# Editing an antibody Fv against a KaiB domain-containing protein

The target is a KaiB domain-containing protein: MDQHEPEGFEESLGNSAQDIYILRLYITGMTPNSKRAVENVKQICEQYLPGRYELEVIDIYQQPTLAQQEQIIAAPTLIKKLPGPLRRLIGDMSNTEKVLIGLDLKSK

The starting heavy (HC) and light (LC) chains, each numbered sequentially, are: VH: EVQLVQSGAEVKKPGASVKVSCKASGYTFTGYNIHWVRQAPGQGLEWIGYINPFFGIATYRRKFQGRVTMTADTSTSTVYMELSSLRSEDTAVYYCARRGPDPDNLTHFAYWGQGTLVTVSS VL: DVQVTQSPSSLSASVGDRVTITCRSSQSLLSSNGLNSLSWYLHKPGKAPQLLIYEASNRASGVPDRFSGSGSGTDFTLTISSLQPEDFATYYCQQFYPVTRTFGQGTKVEIK

A model of the two together, with the target as the first chain:
Amino acid sequence: MDQHEPEGFEESLGNSAQDIYILRLYITGMTPNSKRAVENVKQICEQYLPGRYELEVIDIYQQPTLAQQEQIIAAPTLIKKLPGPLRRLIGDMSNTEKVLIGLDLKSK
Amino acid sequence: EVQLVQSGAEVKKPGASVKVSCKASGYTFTGYNIHWVRQAPGQGLEWIGYINPFFGIATYRRKFQGRVTMTADTSTSTVYMELSSLRSEDTAVYYCARRGPDPDNLTHFAYWGQGTLVTVSS
Amino acid sequence: DVQVTQSPSSLSASVGDRVTITCRSSQSLLSSNGLNSLSWYLHKPGKAPQLLIYEASNRASGVPDRFSGSGSGTDFTLTISSLQPEDFATYYCQQFYPVTRTFGQGTKVEIK
Repeated sequence: MDQHEPEGFEESLGNSAQDIYILRLYITGMTPNSKRAVENVKQICEQYLPGRYELEVIDIYQQPTLAQQEQIIAAPTLIKKLPGPLRRLIGDMSNTEKVLIGLDLKSK
Repeated sequence: EVQLVQSGAEVKKPGASVKVSCKASGYTFTGYNIHWVRQAPGQGLEWIGYINPFFGIATYRRKFQGRVTMTADTSTSTVYMELSSLRSEDTAVYYCARRGPDPDNLTHFAYWGQGTLVTVSS
Repeated sequence: DVQVTQSPSSLSASVGDRVTITCRSSQSLLSSNGLNSLSWYLHKPGKAPQLLIYEASNRASGVPDRFSGSGSGTDFTLTISSLQPEDFATYYCQQFYPVTRTFGQGTKVEIK
């Protein structure tokens, strides 16, 4: 059971196919960087996580207390709250492969 | 104060569509997803799906895929849920709901609309 | 989908009684962050559901301390230590993890 099964078991449990992703994208208004991040994250989620994600876009100017509570130090920042572990990615999310790796959707 | 105020009761015939509204106030509308839950007479609560009002993009429980459409109007801070090809078993009270304000509130609904009764009868 | 099943489906009790309702999940609800994704709601006809307990054991704001939640993994319990007249309602557990949100079938608490 909770032995450590062959490598496929950990990948299946931490993989994507059965888990829903809880994601938050923090922005500072609709700057060029924020617009790119919004579009890139939306596209990645629709392509790689269809029907398996909940994404909220949070404008730090409108919700500064939430951003402070989540220790947001830069924008845009994408946070994966679930599945664990927590991940934070900063930037406009333009490199799809790096985003997929950073969200634990692709190895390495 | 967070409030979700829904449209009034609807009576529809089988095969028709219904569109229920949920007007939000007291918070940053685009920063939170709005979920929809229904309860048919004599039955428990059933989650339908949610919409991200920033994008206007929704995710639906598979059971409802193809019959439900959710939209958002940021200018009026209002979410709509439209259910088409209505059947008698779609008779239910429909609720909109939002998660609580704590950033670690991932799973529960702290704010609810008052409910909208949709009756489907021939 | 992960299914949650409540027991009992209904019960009759008197004011002052201790009431216990259980919720069992088909899969563990203990998430990778160490929290159980299980909530309890109270629902009265004609009113919106009211959140009572979140993350298995935390009372929501404004909920009286006679309500408590416990359990982890697959087995969860809602306890009302001393039933009050306003507590006659239907109670639902709700899961989130790992796939979607689903509710239990409900437990109706009726006055004896």

Every structure and outcome here is a computational estimate rather than a measurement.

## Leucine in place of HC Phe55

The interaction with the target is predicted to benefit from leucine at HC 55. In CDR-H2, phenylalanine lies against target Val38, Lys42, Leu55 and Val57. Leucine keeps only Lys42, while HC Leu106 gains contact with target Ile22. These contacts do not readily explain the improvement. This candidate becomes the working design.

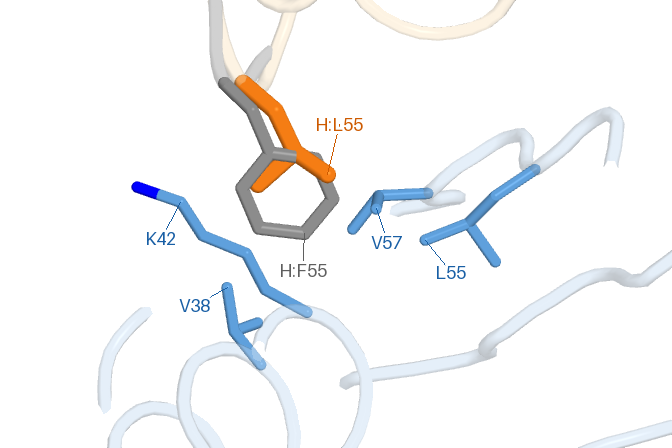
Leucine (new, orange) replaces HC Phe55 (old, gray) beside target Val38, Lys42, Leu55 and Val57 (blue). These views use one predicted model apiece and draw its polar contacts as dashes; only those that persist from model to model count as bonds in the text.

## Tyrosine in place of both HC Leu55 and LC Pro98

With both tyrosines, predicted affinity holds about steady. HC Tyr55 recovers phenylalanine's contacts and hydrogen-bonds to the backbone of target Val38. LC Tyr98 meets target Gln18 but gives up proline's contact with Asp19 and backbone hydrogen bond to Ile20. Gains and losses may cancel, and neither edit is kept.

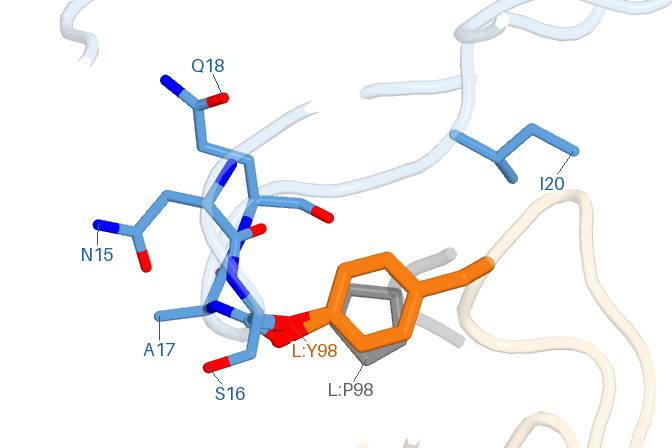
Tyrosine replaces LC Pro98 near target Gln18 and Ile20, with the old binder overlaid on the new pose.

## Aspartate in place of HC Asn33, asparagine in place of HC Leu55

This mutant is expected to bind far less avidly than the working design. No reliable pose emerges, so only the old contacts offer clues. HC Asn33 hydrogen-bonds with target Leu55 and Glu56, where a negative charge could be repelled. Losing leucine's packing against target Lys42 may also matter. Both edits are dropped.

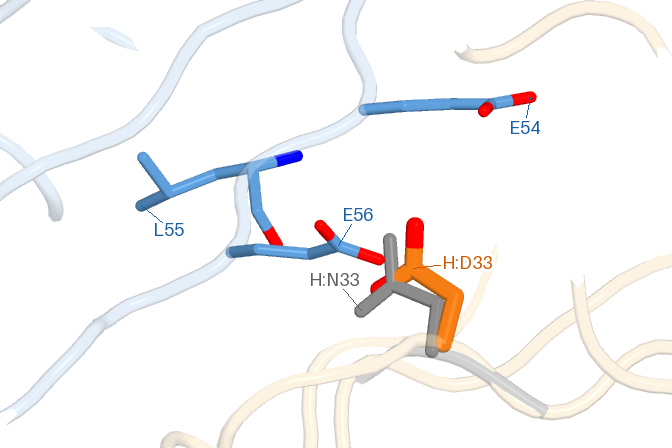
Aspartate replaces HC Asn33, overlaid on the earlier pose beside target Glu54, Leu55 and Glu56.

## Phenylalanine in place of HC Thr28, tyrosine in place of LC Asn33

Modeled together, these aromatic edits appear to leave binding essentially unaffected. Phenylalanine touches target Gln62 and Gln63, as threonine does. Tyrosine trades a hydrogen bond to the backbone of target Lys81 for packing against Leu82 and Gly84. Neighboring HC Tyr32 and LC Ser32 lose packing, so the rings may merely redistribute contact. Neither is retained.

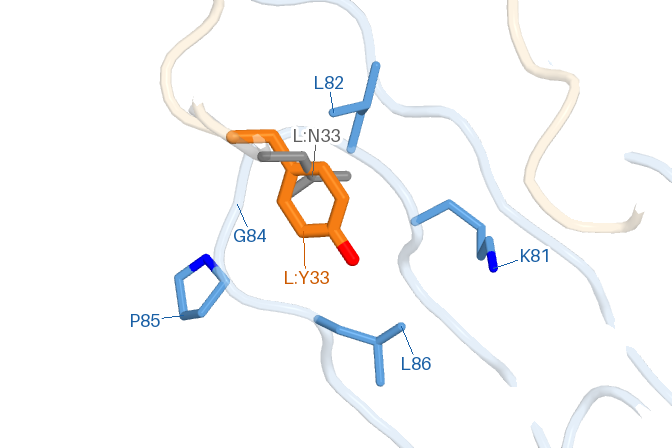
Tyrosine replaces LC Asn33 near target Lys81, Leu82 and Gly84.

## Tyrosine in place of HC Arg99, leucine in place of LC Asn33

Introduced into the binder, this pair severely compromises predicted affinity. Arginine forms a salt bridge with target Glu56, despite the nearby positive Arg24, whereas tyrosine finds no lasting partner. Leucine exchanges the bond to target Lys81 for contact with Gln69. The pose shifts, and HC Asn33 loses its hydrogen bonds. The missing salt bridge is a plausible cause, though not isolated. The working design stands.

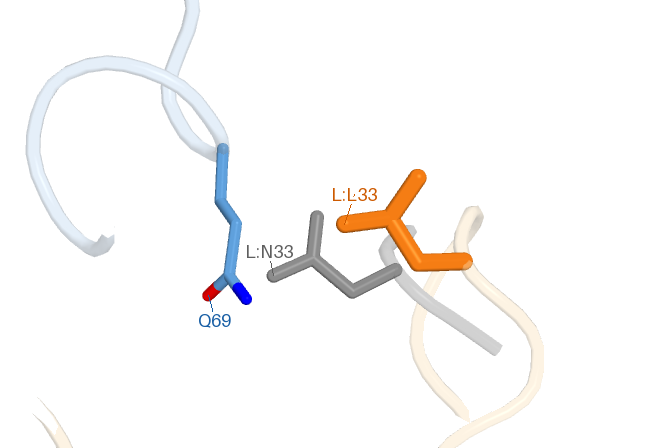
Leucine replaces LC Asn33 near target Gln69, with the old binder overlaid on the new pose.

## Tyrosine in place of HC Gly31, leucine in place of HC Asn52

The computed interaction between the target and this candidate suffers greatly. Where glycine only grazes the target, tyrosine hydrogen-bonds to Gln62 and rests against Gln63. Leucine touches target Val57, but its side chain cannot reproduce asparagine's hydrogen bond to the backbone of target Leu55. The binder shifts, gaining CDR-H2 contacts while HC Thr28 and Tyr32 lose packing. Crowding or the lost bond could be responsible, and both edits are discarded.

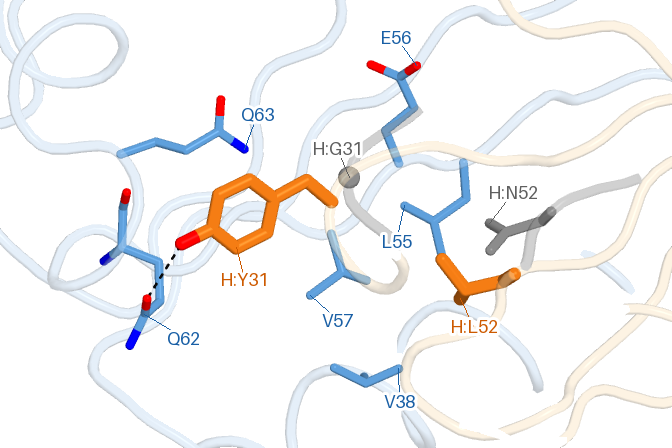
Tyrosine replaces HC Gly31 and leucine replaces HC Asn52 near target Leu55, Val57, Gln62 and Gln63.

## Asparagine in place of LC Arg101

Under this edit, predicted affinity goes down. The CDR-L3 arginine forms a salt bridge with target Glu54, while the shorter, neutral asparagine makes no persistent contact. HC Asn33, His35 and Arg99 engage Glu54 instead, and Arg99 abandons its bridge to target Glu56. This suggests that each glutamate is best served by its own arginine. LC Arg101 stays.

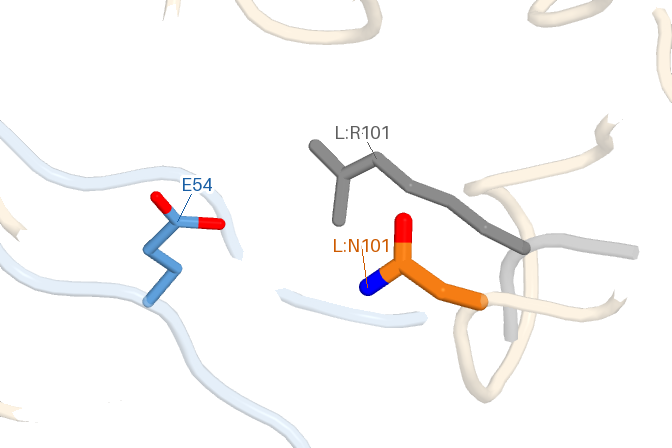
Asparagine replaces LC Arg101 near target Glu54.

## Serine in place of HC Ile57, leucine in place of LC Ser37

This mutant is predicted to bind more avidly than the working design. Serine gives up isoleucine's contacts with Lys42 and Glu46 of the target. Leucine brushes target Leu82 from a previously disengaged position, and LC Asn33 now packs there too, although HC Leu106 leaves target Ile22. Moving hydrophobic bulk from charged to nonpolar neighbors may help, but neither edit can be credited alone. Both carry forward.

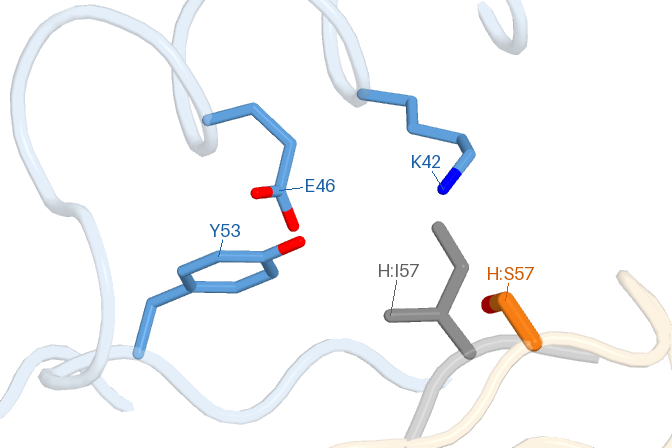
Serine replaces HC Ile57 near target Lys42, Glu46 and Tyr53.

## Valine in place of HC Leu106, serine in place of HC Thr107

Modeled here are smaller CDR-H3 side chains, which appear to leave binding much the same. Valine keeps leucine's contact with target Leu82 and exchanges Lys81 for Ile22, perhaps an even trade. Neither threonine nor serine at HC 107 engages the target consistently. The edits are set aside.

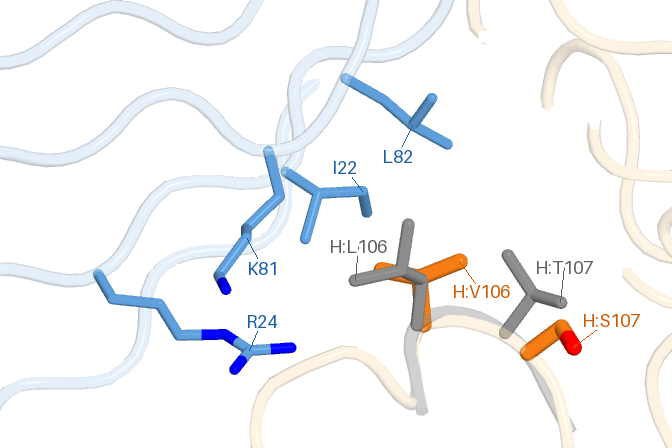
Valine replaces HC Leu106 and serine replaces HC Thr107 near target Ile22, Lys81 and Leu82.

## Tryptophan in place of HC Asn33, isoleucine in place of LC Ser32

Introduced together, these edits sharply reduce predicted affinity, and the pose is too uncertain to interpret. Tryptophan may be too bulky where asparagine bonds with the target strand at Leu55 and Glu56. Isoleucine also lacks a hydroxyl to replace serine's hydrogen bond to the backbone of target Gly84. Neither edit is kept.

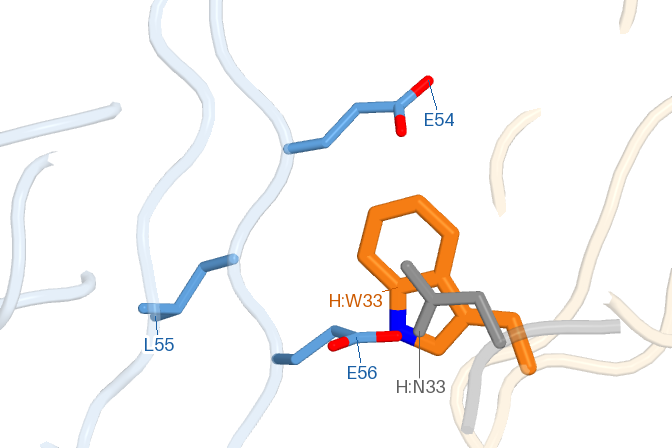
Tryptophan replaces HC Asn33 near target Glu54, Leu55 and Glu56.

## Glycine in place of LC Phe96, threonine in place of LC Pro98

The modeled interaction benefits from these CDR-L3 edits. Phenylalanine covers target Ile20, Ile22 and Glu54, whereas glycine scarcely reaches Ile20. Threonine contacts target Ala17 instead of making proline's backbone bond with Ile20.

Elsewhere, HC Thr107 settles against both target isoleucines and LC Gln27 hydrogen-bonds to the backbone of target Ala17, though LC Tyr97 loses its bond to target Asp19. Removing a bulky ring and a rigid proline may let neighboring loops fit better. Both edits join the working design.

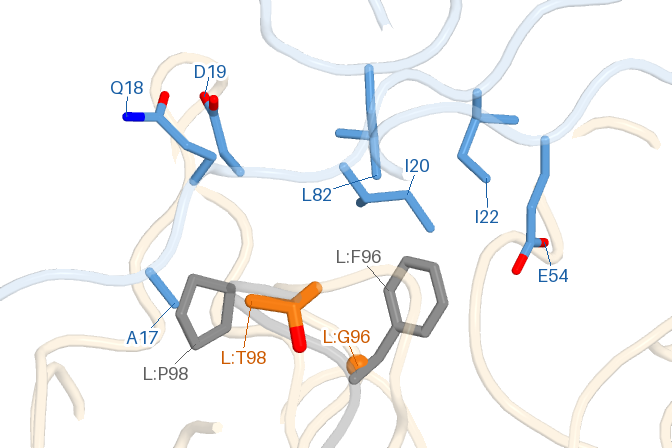
Glycine replaces LC Phe96 and threonine replaces LC Pro98 near target Ala17, Ile20, Ile22 and Glu54.

## Glycine in place of HC Asn105

With glycine here, computed affinity holds roughly steady. The hydrogen bond to target Arg24 survives, as it uses the binder's backbone. HC Pro103 loses contacts with target Arg24, Leu66 and Gln69, while HC Asp102 takes up Leu66, possibly compensating. Asparagine stays.

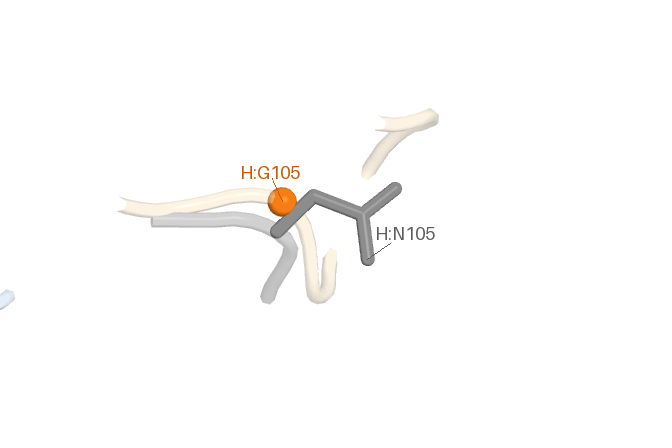
Glycine replaces HC Asn105, with no target residue close enough to show.

## Asparagine in place of HC Tyr32

The asparagine mutant is expected to bind much as the working design does. Tyrosine packs against and hydrogen-bonds to target Gln63, whereas asparagine only skims target Glu56. Tyrosine's contacts therefore seem dispensable, but the edit is not adopted.

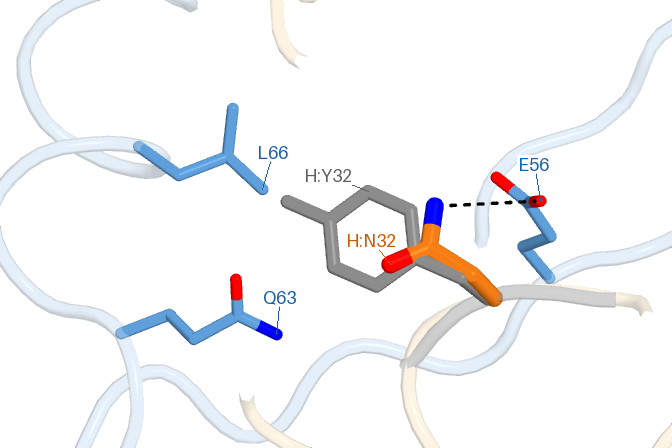
Asparagine replaces HC Tyr32 near target Glu56, Gln63 and Leu66.

## Tryptophan in place of HC Leu106, asparagine in place of LC Ser32

As modeled, this pair appears to impair binding. Leucine sits against target Lys81 and Leu82. Tryptophan leaves Leu82, spreads across target Ile22, Arg24, Glu56 and Lys81, and hydrogen-bonds to Glu54. Asparagine preserves serine's bond to target Gly84. Meanwhile, target Glu56 loses its hydrogen bond with HC Asn33 and its packing with HC Arg99. The large ring may disturb this polar cluster, although its effect is not isolated. Both edits are dropped.

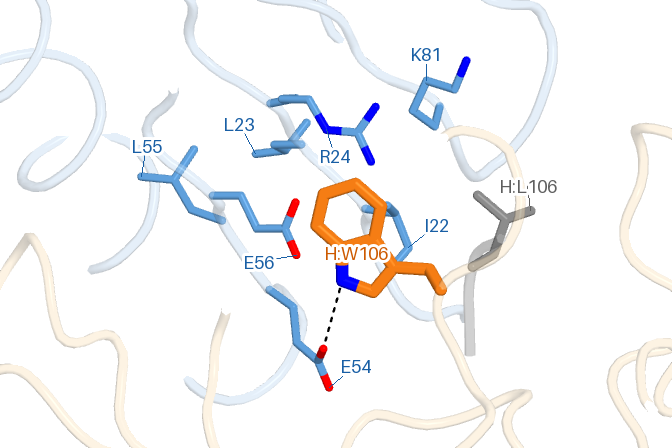
Tryptophan replaces HC Leu106 near target Ile22, Arg24, Glu54, Glu56 and Lys81.

## The final design and what the target favors

The best candidate combines HC Leu55 and Ser57 with LC Leu37, Gly96 and Thr98. It has a confidently modeled interface and is predicted to bind far better than the start.

Its sequences are: VH: EVQLVQSGAEVKKPGASVKVSCKASGYTFTGYNIHWVRQAPGQGLEWIGYINPFLGSATYRRKFQGRVTMTADTSTSTVYMELSSLRSEDTAVYYCARRGPDPDNLTHFAYWGQGTLVTVSS VL: DVQVTQSPSSLSASVGDRVTITCRSSQSLLSSNGLNLLSWYLHKPGKAPQLLIYEASNRASGVPDRFSGSGSGTDFTLTISSLQPEDFATYYCQQGYTVTRTFGQGTKVEIK

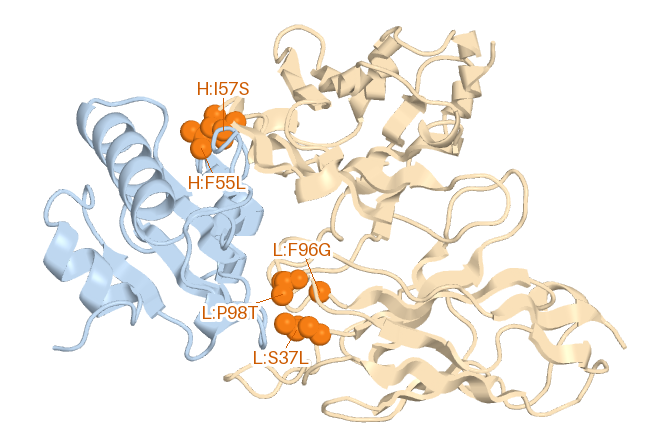
The final complex shows the target in pale blue, the binder in pale orange and the changed side chains as orange spheres.

The predictions favor a polar match to the target strand from Tyr53 to Glu56: arginines at LC 101 and HC 99 for its glutamates, and compact asparagines at HC 33 and 52, alongside HC Tyr50, for its backbone. HC Phe54 packs beside target Val38 and Val57, and HC Asp104 pairs with target Lys81, although no candidate tests HC 50, 54 or 104.

Around this center, they favor modest side chains: leucine at HC 55, aliphatic residues at HC 106 and LC 37 facing target Leu82, and serine at HC 57. Glycine and threonine together at LC 96 and 98 appear to let HC Thr107 reach target Ile20 and Ile22. Apart from HC 55, these outer preferences rest on paired edits.

The changes to avoid are those that remove either arginine, replace the strand-binding asparagines or crowd the center with large rings. Candidates carrying them have weaker predicted binding, even when they make new contacts.